The target is serine acetyltransferase from Cyanophyceae, possibly just one domain of it: MRNALKKTLQLITLPLLLPFLVSNQRSVIFSDVRRWSNIYNLTNQNDLNNLLYLLLQKEFRSLYYYRIHQGNLFGVIIATPLSFIFKKEENLYIWCKNIGSGLFIQHGFSTVISAKSVGDNCWINQQVTVGHNGVGNSPTIGNNVAIRAGAKVIGDIKIGDNVIIGANAVVVKDIPPNCVVVGVPAYIIKRDGIKVYEKLT

The starting binder is a nanobody: QVQLVESGGGLVQVGGSLRLSCVVSGSGVDLDFIGWYRQAPGKRREMVADILGDSFIFYAGSVKGRFTISRDNAKKTSYLQMNNVKPEDTGVYYCRLEYRGLYWGQGTQVTVSS

Modelled complex:
């Protein structure tokens, strides 16, 4: 019964398949779909059906339109009029040239992702600012980075792989790989699985 | 390897209370970023309560004031205290851990009867 309602709702987003079908971004979009589907524990194993379901969600549509815009012109042209009907999250800004596969955006409101690059399988919560402190002074974010609610990651800094940035942390300096940071200004509470108390330098 | 096992689910009456437990095993594991998610029938798995660093705890609006997440790092166990439960709280409850990767438990069923 609930599968019938889910399938009916998926017909609503069916037009959004058109940009996908003509886009050269299909592989990375399916990688996103798989990551979001796993986090949501969707029992449907069909990537296409999961795509249509996820497109009901504004945060996913923001990422979807971003991916289409990174691709060929035909995908962009078809998606543009559709974006007036199927709106993205209004307070979610993705201003980054290169974002790896599997970005998960949880809640996503009041969030700016203005980075030089973001790696694979990152997780970004709401009220996050990844931004510059001047033209060209934007962060570089590694793989498997988690940026929790309210965190600020500002400036021409490098965030290493497997970093966790705790809620409301303010990061203005480089973070080595495999670290957990918290606080204002941020400091390291774990490095390579070992509890520490270290300032960032 | 990291493993999470939930327990404490079951049948509870509307307005009642239930306490869920998540025991985490694995070499060197800690619970600094542990949370609880739930999946109602036919719906996606959604956040219920998350610890997102030190003292920052976030709750879904539908459970704020009724549910409390806690953790005991020494026992490597997280708890979800569910008070004043409602029919919409029915679902499978999963613990989630961020520790050098993302880990999920197998889930425990909570059924709220009216």
């Amino acid at each position: 019964m609930r599968n019938a309602l889910k399938k009916t709702l998926q017909l609503i987003t069916l037009p959004l398949l058109l940009p996908f079908l003509v886009s050269n971004q299909r592989s990375v979009i399916f990688s996103d779909v798989r990551r979001w589907s796993n986090i949501y524990n969707l029992t449907n194993q069909n990537d296409l059906n999961n795509l249509l379901y996820l497109l009901l969600q504004k945060e996913f549509r923001s990422l979807y339109y971003y991916r289409i815009h990174q691709g060929n012109l035909f995908g962009v042209i078809i998606a543009t009029p559709l974006s007036f009907i199927f709106k993205k999250e209004e307070n979610l800004y993705i201003w980054c040239k290169n974002i790896g596969s599997g970005l998960f955006i949880q809640h996503g409101f009041s969030t700016v992702i203005s980075a030089k690059s973001v790696g694979d399988n990152c997780w970004i919560n709401q009220q996050v600012t990844v931004g510059h402190n001047g033209v060209g002074n934007s962060p570089t974010i590694g793989n498997n980075v988690a940026i929790r609610a309210g965190a600020k990651v500002i400036g021409d800094i490098k965030i290493g792989d497997n970093v966790i940035i705790g809620a409301n942390a303010v990061v203005v300096k480089d973070i080595p790989p495999n670290c957990v940071v918290v606080g204002v200004p941020a400091y390291i509470i774990k490095r390579d699985g070992i509890k520490v108390y270290e300032k960032l330098t | 390897q990291v493993q999470l096992v939930e327990s404490g689910g079951g049948l509870v009456q509307v307005g009642g209370s239930l306490r869920l437990s998540c025991v985490v095993s694995g070499s060197g594991v800690d619970l600094d970023f542990i949370g609880w998610y739930r999946q109602a029938p036919g719906k996606r798995r959604e956040m219920v309560a998350d610890i997102l660093g030190d003292s920052f705890i976030f709750y879904a609006g539908s459970v704020k004031g009724r549910f409390t997440i806690s953790r005991d790092n020494a026992k490597k166990t997280s708890y979800l205290q569910m008070n004043n439960v409602k029919p919409e709280d029915t679902g499978v409850y999963y613990c989630r851990l961020e520790y050098r990767g993302l880990y999920w438990g197998q889930g425990t069923q909570v059924t709220v009867s009216s």

Numbering runs sequentially along each chain, not by an antibody scheme. The nanobody's CDR loops cover a nonpolar patch of the target (Ile164, Ala167, Val180, Val182) and the positively charged Arg148 and Lys190. Its framework meets target residues Asn38 to Asn41, Tyr53, Gln57 and Gln106. All structures and binding changes here are computed from predicted interfaces, not measured.

## Tyr99Asn

Tyr99Asn, in CDR3, leaves the modelled interface essentially unchanged. Tyrosine only grazes target Lys190 and Gly193, and asparagine still brushes Lys190, so little seems to be at stake. The parent sequence, meaning the best design so far, is replaced only when a variant improves on it.

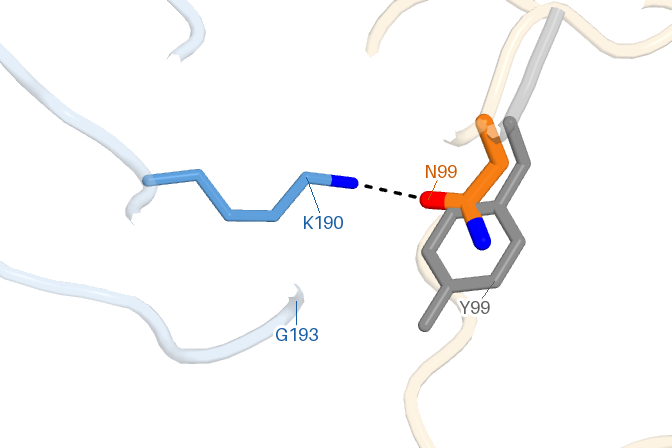
Tyr99Asn is shown with the old side chain gray, the new one orange, and target Lys190 and Gly193 blue. These views use one predicted model apiece and draw its polar contacts as dashes; only those that persist from model to model count as bonds in the text.

## Asp32Leu

The CDR1 variant Asp32Leu is predicted to bind far worse. Aspartate forms a salt bridge with target Lys190, whereas the leucine variant cannot be placed reliably. Losing the charge may contribute, but so may an effect of leucine on the loop itself.

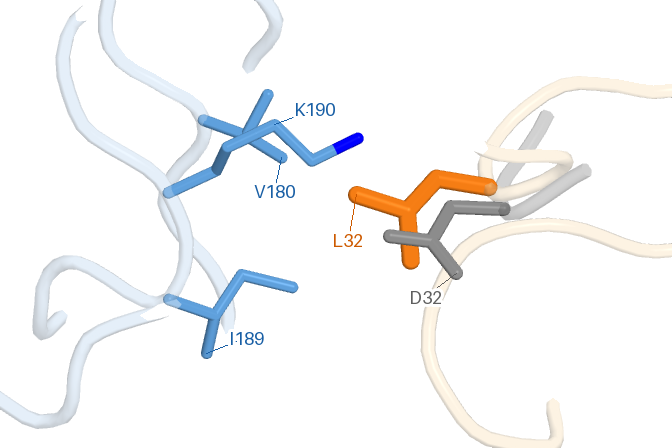
Asp32Leu is overlaid on the parent's pose beside target Val180, Ile189 and Lys190.

## Asp30Glu

With Asp30Glu, also in CDR1, the modelled interface deteriorates. Asp30 likewise pairs with target Lys190, and the variant's docking is uncertain. Glutamate keeps the charge but adds a methylene, which suggests that reach matters here.

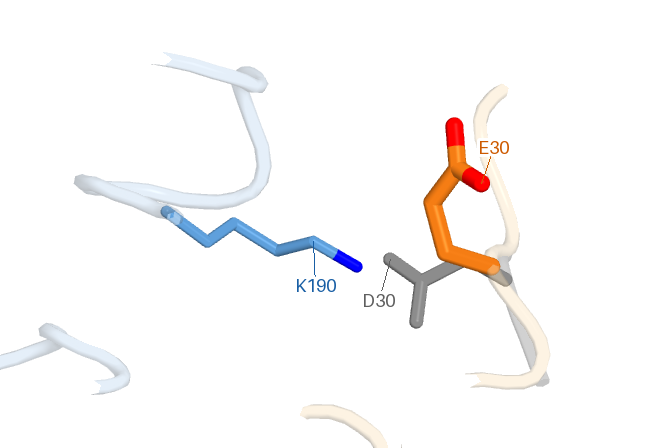
Asp30Glu appears beside target Lys190.

## Phe56Gln

Phe56Gln, in CDR2, is predicted to bind better. Phenylalanine simply rests against target Ala167. Glutamine keeps that contact while hydrogen bonding to the Ala167 backbone and to target Asn168, so its amide probably satisfies polar groups that the ring cannot. This variant becomes the parent sequence.

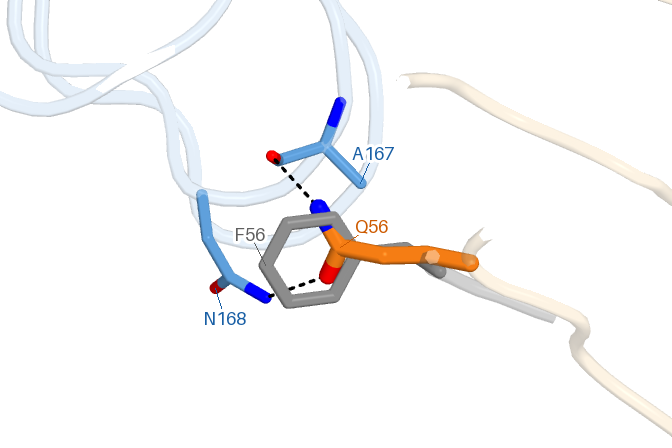
Phe56Gln is shown with target Ala167 and Asn168.

## Asp30Leu

The modelled interface deteriorates sharply with Asp30Leu. Aspartate both lies against target Lys190 and pairs with its charge. Leucine cannot form that salt bridge, and no dependable complex emerges. Taken with the glutamate result, this points to a need for a short acid.

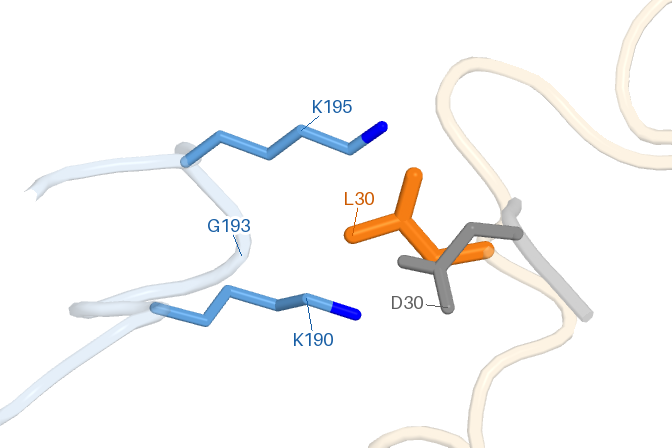
Asp30Leu is superimposed on the parent's pose near target Lys190, Gly193 and Lys195.

## Gly53Leu/Asp54Gly/Arg100Ser

Gly53Leu/Asp54Gly/Arg100Ser is predicted to bind much worse. In CDR2, Leu53 reaches target Ile189, but Gly54 gives up target Val182. In CDR3, Ser100 loses arginine's hold on target Asp192. Binder Leu52 also loses its backbone hydrogen bond to Ala167, and binder Trp104 leaves Ile39. Moving the glycine may reshape CDR2, though no single substitution can be blamed.

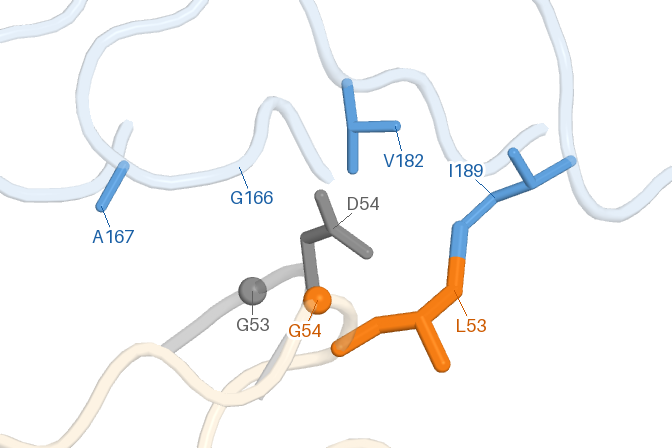
Gly53Leu and Asp54Gly are drawn with target Gly166, Ala167, Val182 and Ile189.

## Leu52Phe/Phe58Pro/Arg96Gln

With Leu52Phe/Phe58Pro/Arg96Gln, the modelled interface deteriorates severely. In the parent sequence, Leu52 lies against target Arg148, Phe58 against Ala149 and Ala167, and Arg96 against Trp123. The variant has no trustworthy placement. Proline could distort the CDR2 backbone, but its effect is not separable from the others.

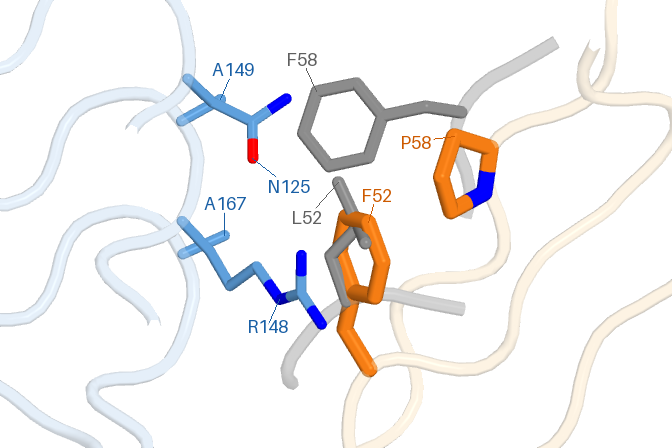
Leu52Phe and Phe58Pro appear with target Asn125, Arg148, Ala149 and Ala167.

## Gln56Phe/Glu98Asp/Leu102Gly

Gln56Phe/Glu98Asp/Leu102Gly is predicted to bind about as well as the parent sequence, which is retained. In CDR3, Asp98 preserves glutamate's salt bridge to target Arg148 and its contact with Ile164. Yet Phe56 forfeits glutamine's hydrogen bonds, Gly102 leaves target Trp123, and links to target Lys190, Gln106 and Val182 disappear elsewhere. The contacts do not explain why these losses are tolerated.

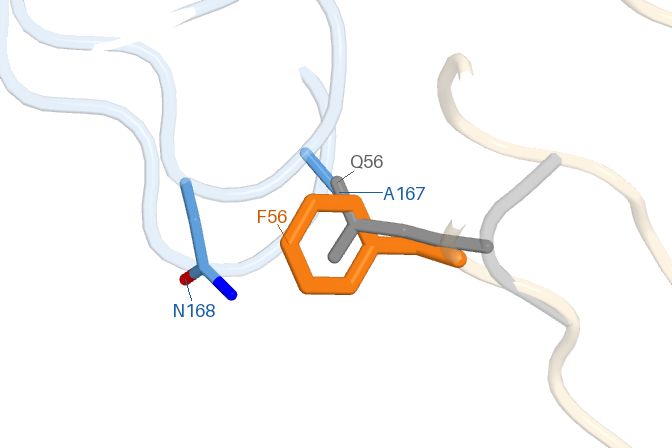
Gln56Phe is shown beside target Ala167 and Asn168.

## Asp30Thr/Leu52Phe/Leu102Met

Predicted binding is far worse for Asp30Thr/Leu52Phe/Leu102Met, which alters every CDR. The original residues meet target Lys190, Arg148 and Trp123 respectively, while the variant's contacts cannot be assigned with confidence. Removal of the short acid at 30 is a plausible contributor.

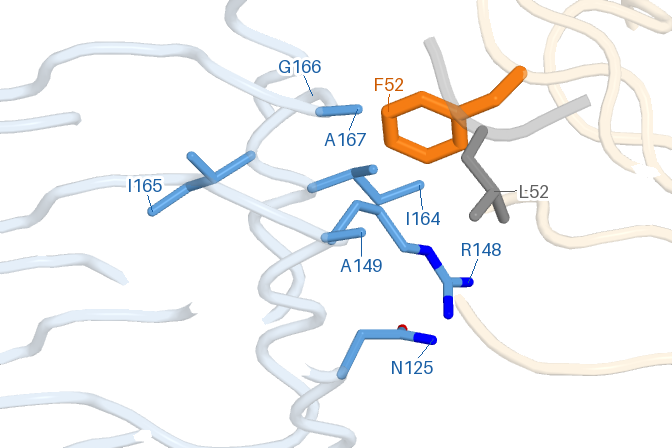
Leu52Phe is drawn among target residues including Arg148, Ile164 and Ala167.

## Asp54Phe/Gln56Phe/Arg100His

The modelled interface deteriorates greatly with Asp54Phe/Gln56Phe/Arg100His. Phe54 keeps target Val182 and adds Ile189, while His100 spreads over target Asn178, Asp192 and Gly193, moving the backbone hydrogen bond from Asp192 to Gly193. Against that, the Gln56 hydrogen bonds vanish and binder Trp104 leaves Ile39. Broader contact evidently need not help, though the cause remains unresolved.

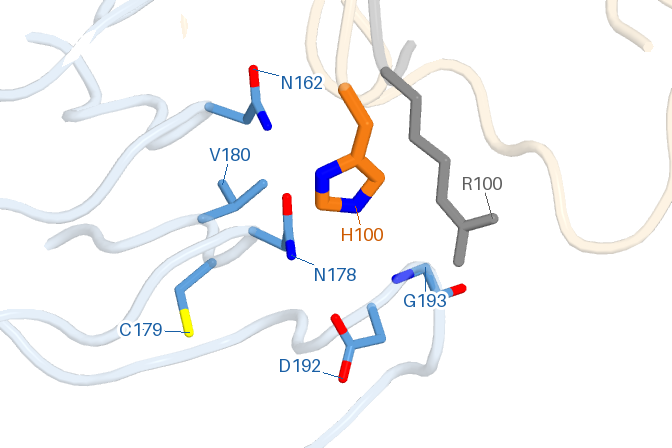
Arg100His is shown with target residues including Asn178, Asp192 and Gly193.

## Asp30Asn/Leu52Tyr/Asp54Thr

Asp30Asn/Leu52Tyr/Asp54Thr is predicted to bind far worse. It neutralizes a partner of target Lys190, enlarges the residue against Arg148 and puts a branched side chain by Val182. With no reliable arrangement to inspect, any of these could be responsible.

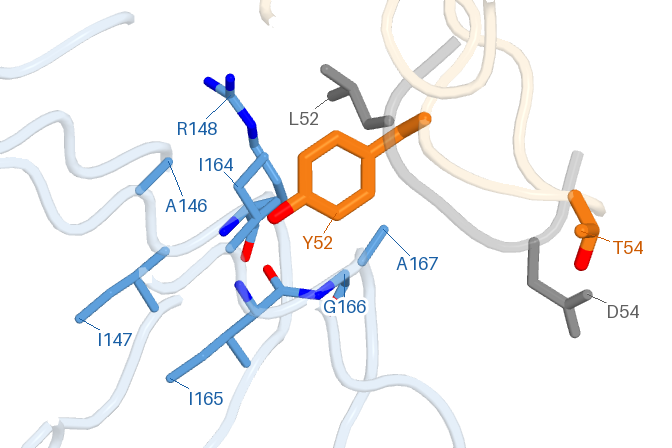
Leu52Tyr and Asp54Thr are overlaid on the parent's pose, with target residues including Arg148, Ile164 and Ala167.

## Leu52Phe

On its own, Leu52Phe is predicted to bind worse. The ring still lies against target Arg148, but the main-chain hydrogen bond to Ala167 is gone, and binder Asp54 loses Val182. The bulkier side chain probably pushes CDR2 out of its close fit.

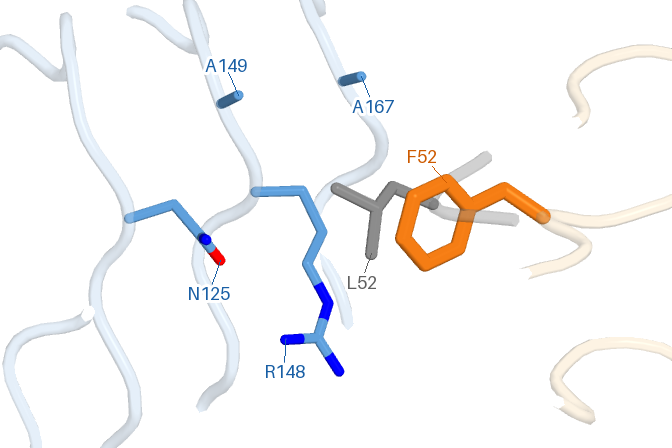
Leu52Phe appears with target Asn125, Arg148, Ala149 and Ala167.

## Phe33Met/Gly53Arg/Arg100Gln

Under Phe33Met/Gly53Arg/Arg100Gln, the modelled interface deteriorates steeply. In the parent sequence, Phe33 of CDR1 covers target Ile164 and Val180, Gly53 skims Gly166 and Ala167, and Arg100 meets Asp192. The variant does not dock convincingly. Losing the ring or crowding the glycine's position could each be costly, but neither is tested alone.

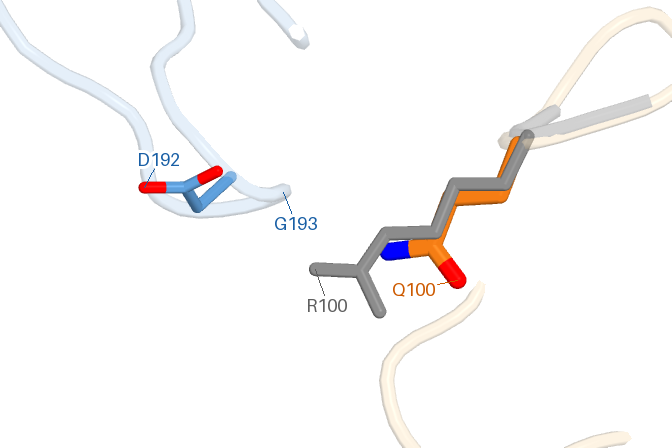
Arg100Gln is laid onto the parent's pose beside target Asp192 and Gly193.

## Arg100Asn

The modelled interface improves with Arg100Asn. Arginine touches target Asp192 and hydrogen bonds to its backbone, whereas asparagine makes no persistent contact. Elsewhere, binder Asp30 gains contact with target Lys195, and Asp32 loses its salt bridge to Lys190. The contacts do not readily explain the gain, but they suggest that Asp32Leu suffers from more than a missing bridge. Asn100 joins Gln56 in the parent sequence.

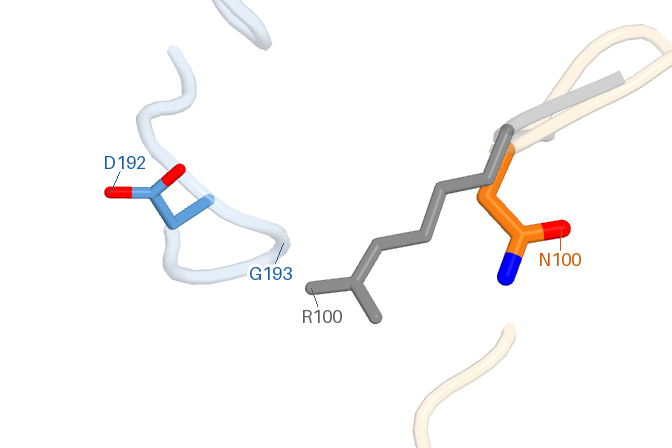
Arg100Asn is shown with target Asp192 and Gly193.

## Phe58Leu

Phe58Leu, in CDR2, is predicted to bind much worse. The ring covers target Ala149 and Ala167, while leucine finds no lasting partner. Binder Asp30 and Arg44 also lose their packing against target Lys195 and Gln57. Alanines protrude very little, so reaching them may take a long, flat side chain.

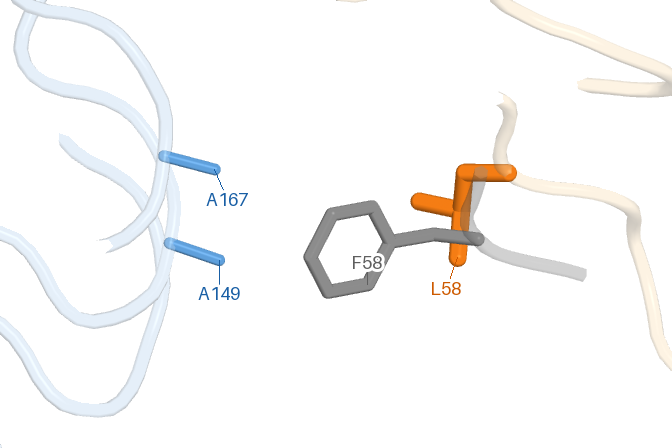
Phe58Leu is drawn beside target Ala149 and Ala167.

## Phe33Asn/Leu52His/Arg96Phe

With Phe33Asn/Leu52His/Arg96Phe, the modelled interface deteriorates drastically, and the binder's position becomes uncertain. Phe96 removes a positive charge near target Arg148, but polar groups replace the nonpolar side chains against target Ile164, Val180 and Arg148. Any electrostatic relief may be outweighed by lost packing.

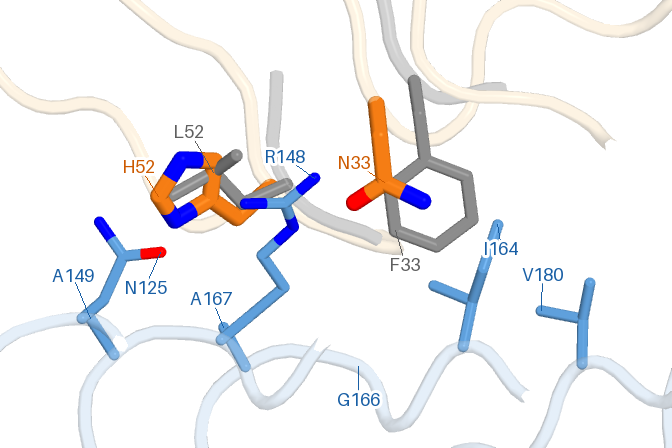
Leu52His and Phe33Asn appear with target residues including Arg148, Ile164, Ala167 and Val180.

## Asp54Leu/Arg96Lys/Tyr99Val

Asp54Leu/Arg96Lys/Tyr99Val is predicted to bind better and is carried forward. The contacts hardly change: Leu54 still meets target Val182, Lys96 keeps a positive charge near Arg148, and Val99 only grazes Ile164 and Lys190. Leucine is a more natural neighbor for valine than aspartate is, but the gain can only be credited to the set.

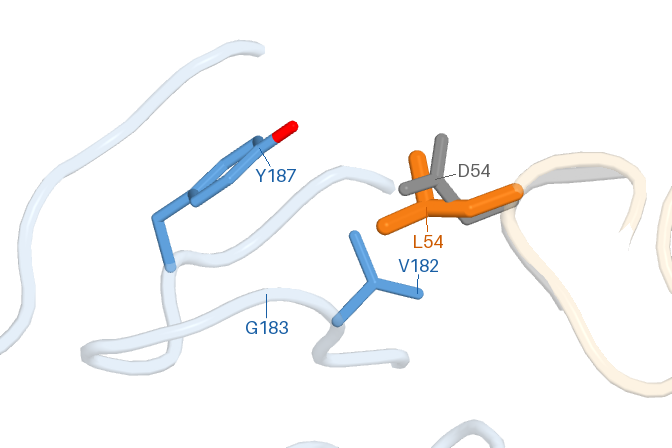
Asp54Leu is shown with target Val182, Gly183 and Tyr187.

## What the target favors

The best design carries Asp54Leu/Phe56Gln/Arg96Lys/Tyr99Val/Arg100Asn and is predicted to bind far better than the start, with a confidently modelled interface: QVQLVESGGGLVQVGGSLRLSCVVSGSGVDLDFIGWYRQAPGKRREMVADILGLSQIFYAGSVKGRFTISRDNAKKTSYLQMNNVKPEDTGVYYCKLEVNGLYWGQGTQVTVSS

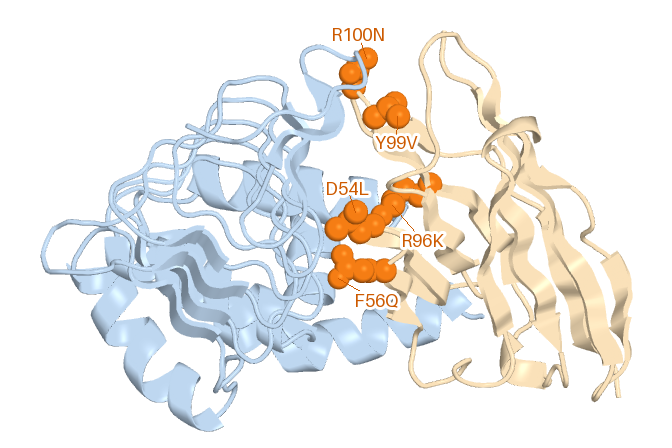
The whole final complex shows the target in pale blue and the binder in pale orange, with side chains that differ from the start as orange spheres.

The predictions favor a closely fitted CDR2 around target Ala167: leucine at binder position 52, preserving the backbone hydrogen bond, a hydrogen-bonding glutamine at 56, and an aromatic ring at 58. They also favor a short acid at 30 facing target Lys190, and asparagine over arginine at 100. Leu54, Lys96 and Val99 are supported only as a group.

The best design retains Phe33 on the nonpolar patch, an acid at 98 opposite target Arg148, and framework hydrogen bonds from Tyr37, Gln39, Arg44, Arg45 and Tyr94, although none of these is tested alone. The predictions argue against lengthening or neutralizing Asp30, putting leucine at 32 or 58, and placing an aromatic ring at 52.